The target is an aspartyl-tRNA synthetase from Alphaproteobacteria, an enzyme that joins aspartate to its tRNA; the chain used here may be only one domain of it.

Target sequence: MADRPAGSVARFLAQACAVFVWLAATVPEPASAQADAEQSESGGGGPSGLPLPRFASLRTEPVNLRTGPGVRYPIDWVYQRRTMPVEIVAEFDTWRRVRDPDGDEGWVHQSMLSGRRTAVVRGDAHAIRRAADEISPLVATVEPGVIVSVQRCPNAAEYCRVEIDDYQGWIRRDVLWGLLPGEAID

The site on the target combines strands, loops and a short helical stretch. Trp77, Val78, Tyr79, Met84 and Trp95 offer greasy and aromatic surface, while Asn64, Arg66, Arg72, Asp102 and Gln110 add polarity and charge. The binder is a 70-residue miniprotein: a loop leads into two helices. Poses, contacts and binding effects all come from structure prediction, and none has been tested in a laboratory.

Starting binder: MKENSPYGIGKPKNEELIKSFLKEMASIIEDELEKGISPEDLQKKIEKFVEDNKGELEEFLKRFKKVLEE

Predicted starting complex, target first:
């Protein structure tokens, strides 16, 4: 009988262990949060080598927001909105401290995040237009709370090119949450 | 307090907790595998996690059982 014993056994055991963990509730007890977070408060050069702060987005749903950098820390919140932009403000190991559009913060595993850029429309409903000016023809109107994909934000420009559903066009930069001040996106 | 945000649910209830926990664990496992962790080291991590959280698993099962009996 020709089998793949080592690889198959390991995957079976991993799946079996995952099933037992599947019944677990979150554990509220943080063990050593201070030691876990001491290195990653400012600047670039964290475990990812990418700058801080920076924007990312949720790769999937649901996504747990934990009180600390590890599965041992309690889940404080559960995001149900794939593609929501988040600002990564700290890193520890494979965990990222994020700030969401409402200003709440917590820790998310790096595998739940994507480098794809998105933004949330804030304030009132705003126009997406064919060109980057206020007189160009309307493509769509987007309500506050709508998430758009950011395609391009020219340096120092007042408009970003965005996409939502099958619509593409230009929207005012200052109505978007998901961009650093003055940030260019190409 | 932010309980019914358009972006998510506050503290999760049992079913939502199970779904979010499994999604996260699967994502973490896949990420470790892509980074080249050996199957033996991955198995050790999973076994340690289960052992470290044994009491919490038992408490969750008690709450879940109560919900089913209502």
């Amino acid at each position: 009988m020709a089998d793949r014993p080592a690889g198959s056994v390991a995957r079976f055991l991993a799946q079996a262990c995952a099933v037992f963990v599947w019944l677990a509730a979150t554990v509220p007890e943080p063990a050593s949060a201070q030691a876990d977070a001491e290195q990653s408060e400012s600047g670039g050069g964290g475990p990812s080598g990418l700058p801080l702060p920076r924007f990312a987005s949720l790769r999937t749903e649901p996504v747990n927001l934990r009180t600390g950098p590890g599965v041992r820390y309690p889940i404080d919140w559960v995001y149900q909105r794939r593609t929501m932009p988040v600002e990564i403000v700290a890193e520890f190991d494979t965990w990222r401290r994020v700030r969401d559009p409402d200003g709440d913060e917590g820790w998310v595993h790096q595998s739940m995040l994507s480098g794809r850029r998105t933004a949330v429309v804030r304030g009132d409903a705003h126009a997406i237009r064919r060109a980057a000016d206020e007189i160009s023809p309307l493509v769509a109107t987007v309500e506050p709370g709508v998430i758009v994909s950011v395609q391009r934000c020219p340096n120092a420009a007042e408009y970003c090119r965005v996409e939502i559903d099958d619509y593409q066009g230009w929207i005012r930069r200052d109505v978007l949450w998901g961009l650093l001040p003055g940030e260019a996106i190409d | 307090m932010k309980e019914n945000s358009p972006y998510g649910i506050g503290k999760p209830k049992n079913e939502e907790l199970i779904k979010s926990f499994l999604k996260e664990m699967a994502s973490i496992i896949e990420d470790e595998l892509e980074k080249g962790i050996s199957p033996e080291d991955l198995q050790k991590k999973i076994e340690k996690f289960v052992e470290d959280n044994k009491g919490e698993l038992e408490e969750f099962l008690k709450r879940f059982k109560k919900v089913l009996e209502e």

The first trial changes Asp52 to Phe. Asp52 sits on the binder's second helix and makes no lasting contact with the target. The substitution is predicted to leave the binder's hold as it was, so the starting design remains the running best. Phe52 now lies against the target's Val71 and Arg72 in a shifted pose. Perhaps the new aromatic contact is offset by losing an acid near an arginine.

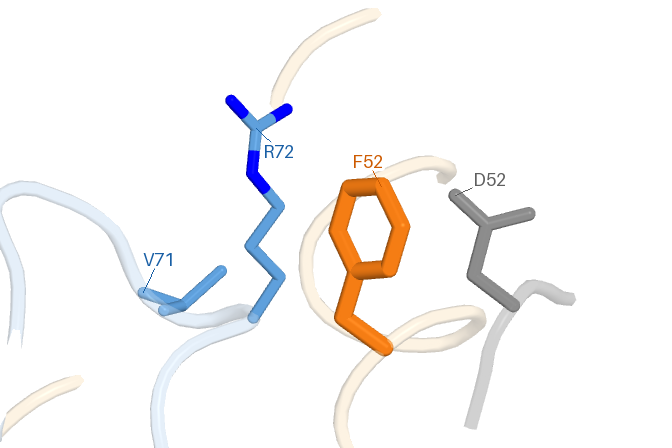
Asp52 to Phe beside target Val71 and Arg72, with the old side chain in gray, the new one in orange and the target's residues in blue. Throughout, dashed lines are the polar contacts of just the one model drawn; the discussion ignores those that don't recur across predictions.

The next trial combines Gly8 to Val, Gly10 to Met and Glu24 to Asp. The two loop glycines only graze the target strand around Trp77 and Val78, while Glu24, on the first helix, hydrogen-bonds to Asn64 and forms a salt bridge with Arg66. For the binder in complex with the target, this is a strongly affinity-reducing change by prediction, and the running best stays. The model finds no trustworthy placement, so there are no new contacts to read. Added bulk at the glycines may be one cause, but the three changes cannot be separated.

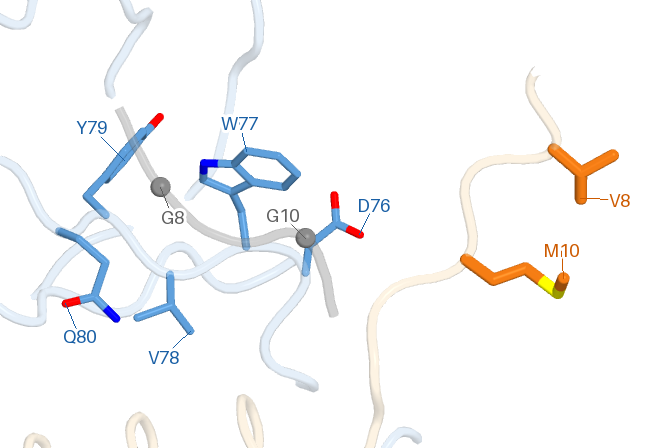
Gly8 to Val and Gly10 to Met near target residues Asp76 to Gln80.

Another trial takes Leu22 to Pro, Ile46 to Thr and Phe49 to Tyr. Leu22, on the first helix, and Ile46, on the second, have no settled target contact; Phe49, also on the second, rests against the target's Val71. The triple variant is predicted to bind the target far worse than the running best, which is kept. Its pose is too uncertain to interpret. Proline fits poorly inside a helix, which may contribute, though the blame cannot be assigned.

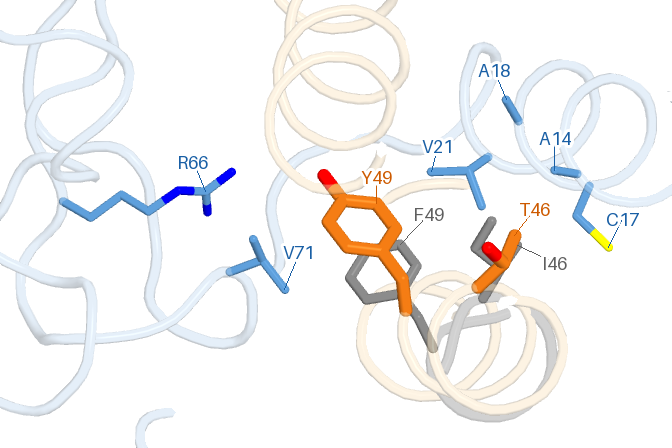
Phe49 to Tyr and Ile46 to Thr, with target Ala14, Cys17, Ala18, Val21, Arg66 and Val71.

Next come Pro12 to Leu, Ile28 to Val and Val50 to Phe. Pro12, in the loop, touches the target's Val78; Ile28, on the first helix, covers Trp95 and His109; Val50, on the second helix, has no stable contact. Together they leave the computed hold much looser, and the running best is unchanged. Again the model commits to no pose. Valine is smaller than isoleucine and may cover less greasy surface, but nothing here isolates that effect.

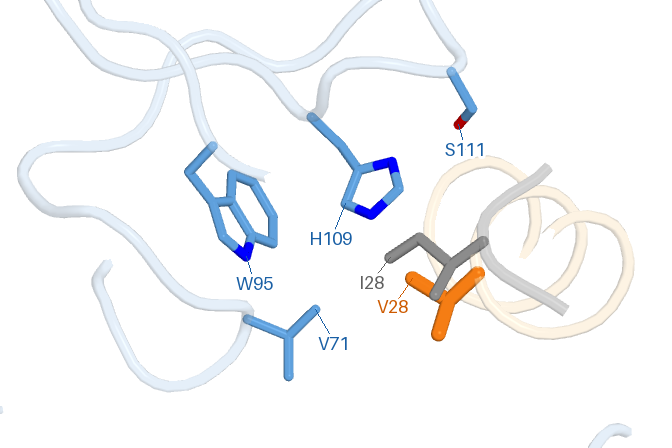
Ile28 to Val, with target Val71, Trp95, His109 and Ser111.

This trial makes one substitution, Tyr7 to Trp. Tyr7 lies in the loop, touching the target's Met84, Pro101 and Asp102 while its backbone pairs with that of Gln80. For the binder in complex with the target, the variant is a predicted affinity-enhancing change, and it becomes the running best. Trp7 keeps the backbone pairing, hydrogen-bonds to Asp102 and reaches Tyr79, Arg81, Met84, Pro101, Val120 and Ile147. The likely reason is tryptophan's larger aromatic surface.

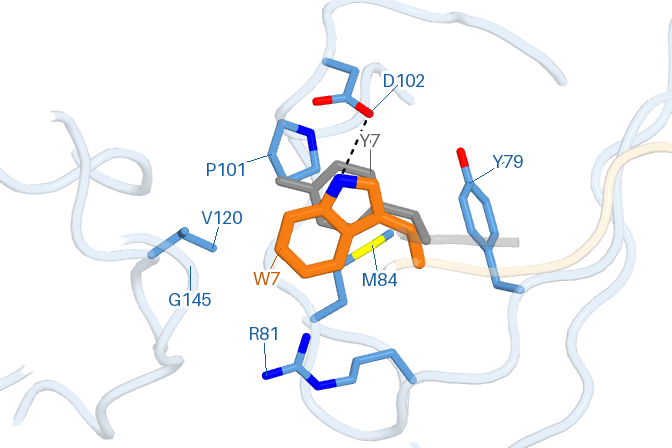
Tyr7 to Trp among target Tyr79, Arg81, Met84, Pro101, Asp102, Val120 and Gly145.

Onto Trp7, the following trial adds Glu16 to Ile, Phe21 to Leu and Lys48 to Glu. Glu16, on the first helix, and Lys48, on the second, have no steady target contact; Phe21, on the first, packs against the target's Val71. The triple variant is predicted to bind the target better, and all three changes are carried forward. Leu21 now meets Ile75, Ile16 only brushes Val78 and Gln80, and Glu48 stays clear. Binder Asp52 gains contact with Val71 and Arg72, while Ile28 loses Trp95. Greasy contact from Leu21 may help, but the credit is shared.

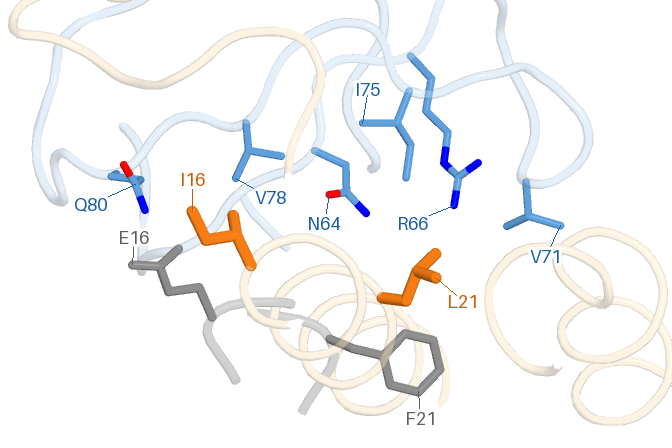
Phe21 to Leu and Glu16 to Ile near target Asn64, Arg66, Val71, Ile75, Val78 and Gln80.

Three familiar positions change next: Pro12 to Ile, Ile28 to Gln and Phe49 to Trp. In the running best they touch the target's Val78, His109 and Val71 respectively. The computed hold becomes much looser, so these substitutions are dropped. No reliable pose emerges. Polar glutamine may suit Ile28's greasy place poorly, yet the other two changes could matter as much.

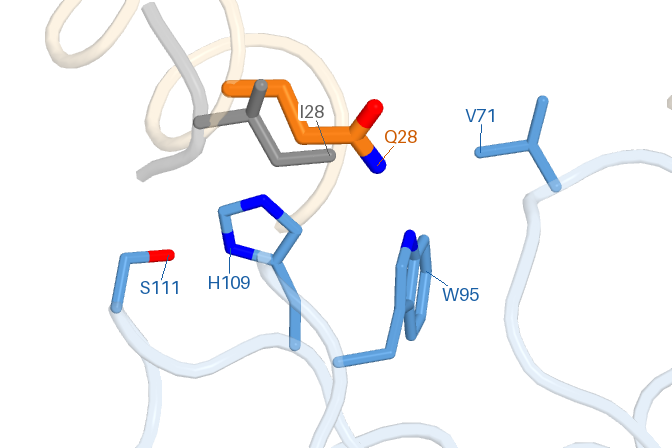
Ile28 to Gln, with target Val71, Trp95, His109 and Ser111.

Now Ile9 becomes Leu, Leu33 becomes Ile and Lys35 becomes Tyr. Ile9, in the loop, pairs backbone to backbone with the target's Val78; Leu33, on the first helix, has no steady contact, and Lys35 just grazes Thr94 and Gln110. The set is a predicted affinity-reducing change, and the running best stands. Leu9 keeps its pairing and adds contact with Gln80, while Tyr35 loses even the faint touch of Lys35. The contacts do not clearly explain the decline.

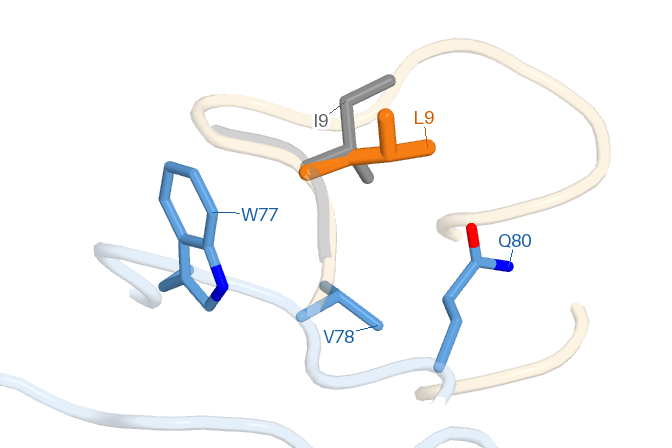
Ile9 to Leu beside target Trp77, Val78 and Gln80.

The next set is Ile9 to Thr, Met25 to Leu and Asp31 to Phe. Ile9 has the same backbone pairing with Val78; Met25, on the first helix, touches nothing steadily; Asp31, further along that helix, packs on His109 and Ser111 and hydrogen-bonds to Gln110. The variant is predicted to bind the target better and becomes the running best. Thr9 keeps the pairing, Leu25 remains without contact, and Phe31 spreads over Thr94, His109, Gln110 and Ser111. Phe31's larger aromatic surface is a plausible contributor, though the three changes were not tried apart.

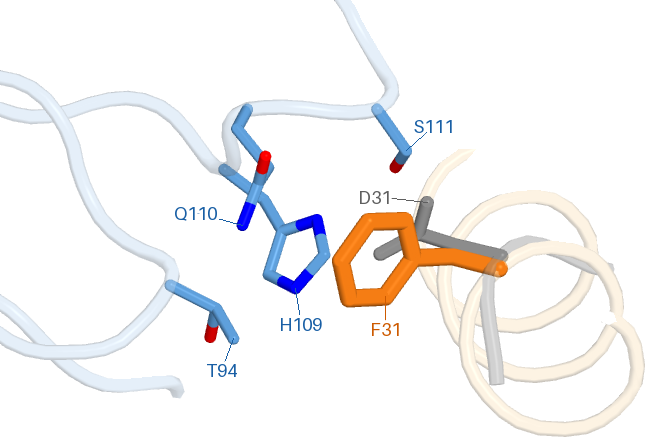
Asp31 to Phe beside target Thr94, His109, Gln110 and Ser111.

From there, a trial changes Gly10 to Ala, Ser20 to Pro and Lys23 to Leu. Gly10 skims Asp76 and Trp77. Ser20 packs on Pro62 and hydrogen-bonds to Asn64, partly through its backbone, while Lys23 hydrogen-bonds to Thr60 and to the backbone of Glu61. The modelled hold becomes much looser, and none of the three is kept. Ala10 packs on Trp77 and Pro20 gains Val78, but Leu23 keeps only Pro62, and binder Glu24 loses its hydrogen bond to Asn64. Lost polar contacts probably outweigh the new packing.

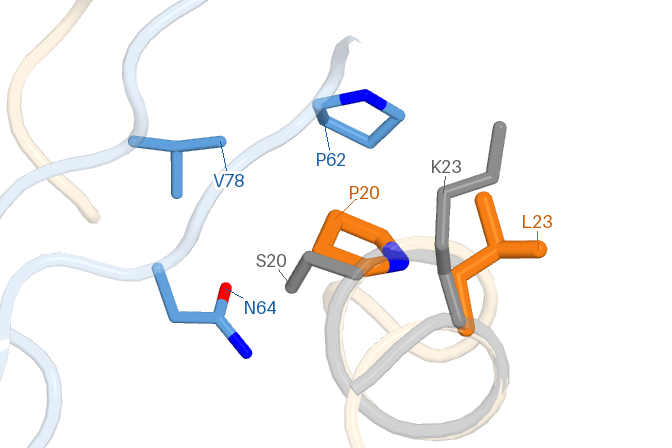
Lys23 to Leu and Ser20 to Pro beside target Pro62, Asn64 and Val78.

A single substitution follows, Glu56 to His, on the second helix at a position without steady target contact. For the binder in complex with the target, it is a predicted affinity-neutral change, and the running best remains. His56 makes no steady contact either, which fits the result.

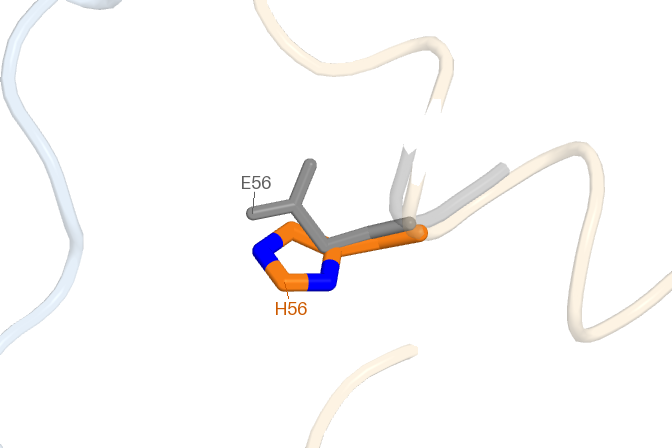
Glu56 to His, with no target residue close enough to be drawn.

Asp52 to Phe returns, now on the improved background, where Asp52 touches the target's Val71 and Arg72. The variant is predicted to bind the target about as well as the running best, which is retained. Phe52 keeps Arg72 but not Val71. As before, aromatic surface may simply stand in for the acid's charge.

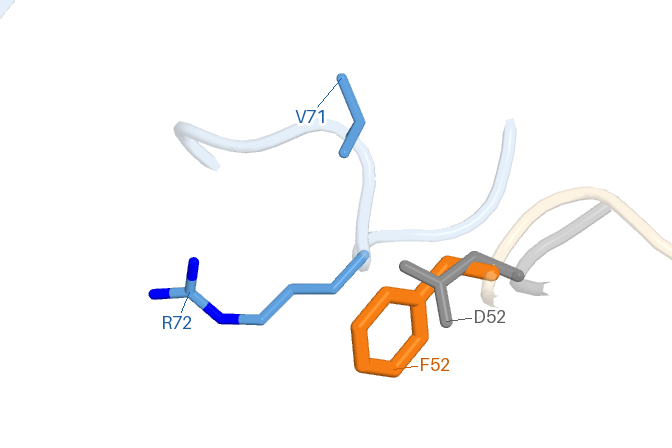
Asp52 to Phe beside target Val71 and Arg72, in the later background.

Val67 to Glu is tried near the end of the second helix, where Val67 has no steady target contact. The predicted hold stays as it was, and the running best with it. Glu67 gains no contact, so its added charge probably has little to act on.

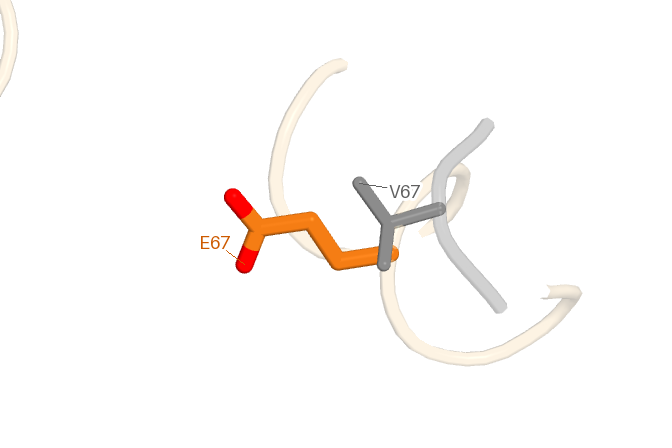
Val67 to Glu, with no target residue close enough to be drawn.

Leu57 to Phe alters another second-helix position without steady contact. It too is a predicted affinity-neutral change, and it is not carried forward. Phe57 reaches the target's Leu13, and binder Leu17 gains Ile75. These extra greasy contacts apparently add little.

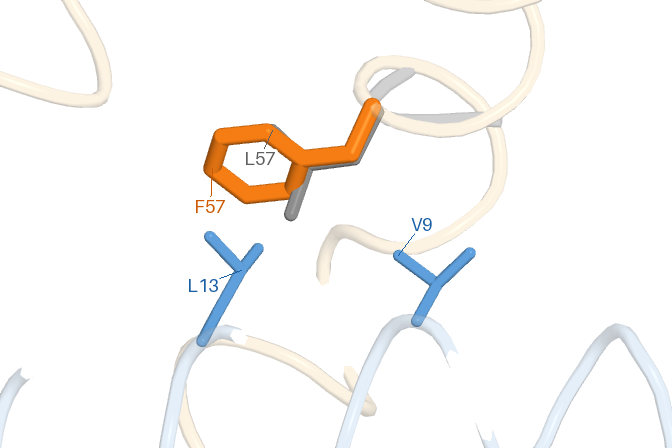
Leu57 to Phe near target Val9 and Leu13.

Next, Lys2 becomes Arg, Leu21 becomes Gln and Glu24 becomes Pro. Lys2, in the loop, packs on Trp77; Leu21 packs on Ile75; Glu24 holds Asn64 and Arg66. The variant is predicted to bind the target far worse, and the running best stays. The pose cannot be trusted. Proline removes Glu24's charge opposite Arg66, a likely but unisolated part of the loss.

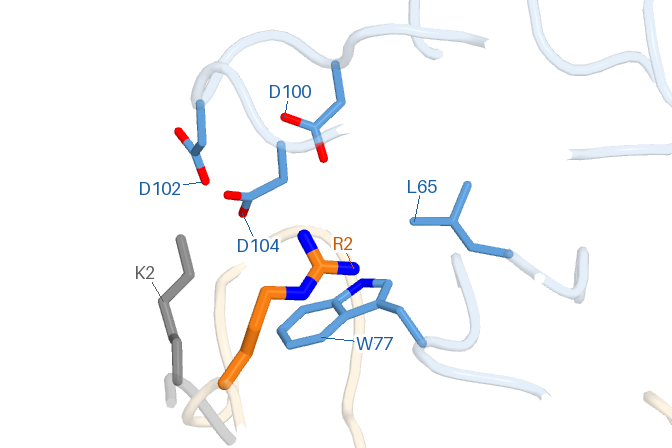
Lys2 to Arg near target Leu65, Trp77, Asp100, Asp102 and Asp104.

Glu69 to Lys reverses a charge at the tail of the second helix, where Glu69 has no steady target contact. The binder's predicted hold is as it was, and the running best is unchanged. Lys69 finds no partner, so the reversal probably goes unfelt.

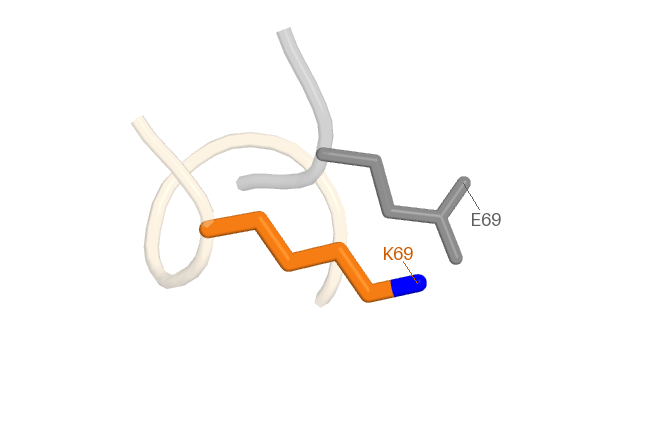
Glu69 to Lys, with no target residue close enough to be drawn.

The overall best is therefore the design carrying Trp7, Thr9, Ile16, Leu21, Leu25, Phe31 and Glu48, predicted to bind far better than the starting binder.

Final binder: MKENSPWGTGKPKNEILIKSLLKELASIIEFELEKGISPEDLQKKIEEFVEDNKGELEEFLKRFKKVLEE

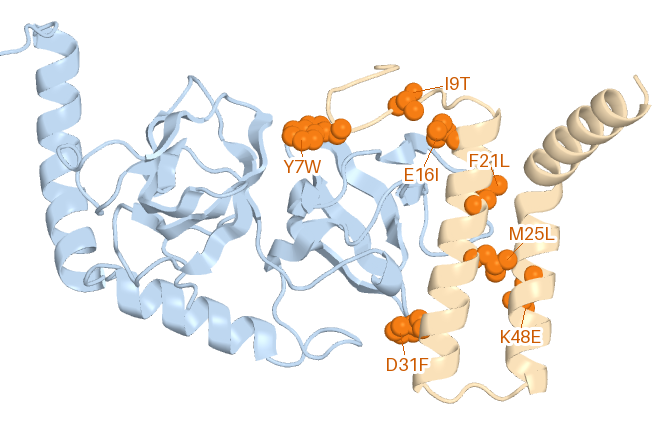
The whole final complex, with the target in pale blue, the binder in pale orange and the side chains that differ from the start as orange spheres.

For this target, the predictions favor a broad aromatic residue at binder position 7, filling the area around Met84 and Pro101 and bonding to Asp102; this is the one gain pinned to a single substitution. They also favor phenylalanine at 31, over His109 and its neighbors, and leucine at 21, against Ile75, though both arrived in company. At 9, backbone pairing with Val78 persists with isoleucine, leucine or threonine; threonine belongs to the best design, but its own effect is unknown.

Polar side chains appear to suit the edge of the site: Ser20 at Asn64, Lys23 at Thr60 and Glu61, and Glu24 at Asn64 and Arg66. Every set that altered them fared far worse. The same caution covers Lys2 on Trp77, Pro12 on Val78, Ile28 on His109 and Phe49 on Val71, where even similar replacements appeared only in losing sets. Keeping these residues is the safer choice, though none was tested alone.

The predictions also advise against proline within the first helix and side chains added at Gly8 or Gly10, again with shared blame. Position 52 accepts either acid or aromatic, and the single changes tried at 56, 57, 67 and 69 barely matter, so effort is better spent where the binder meets the target.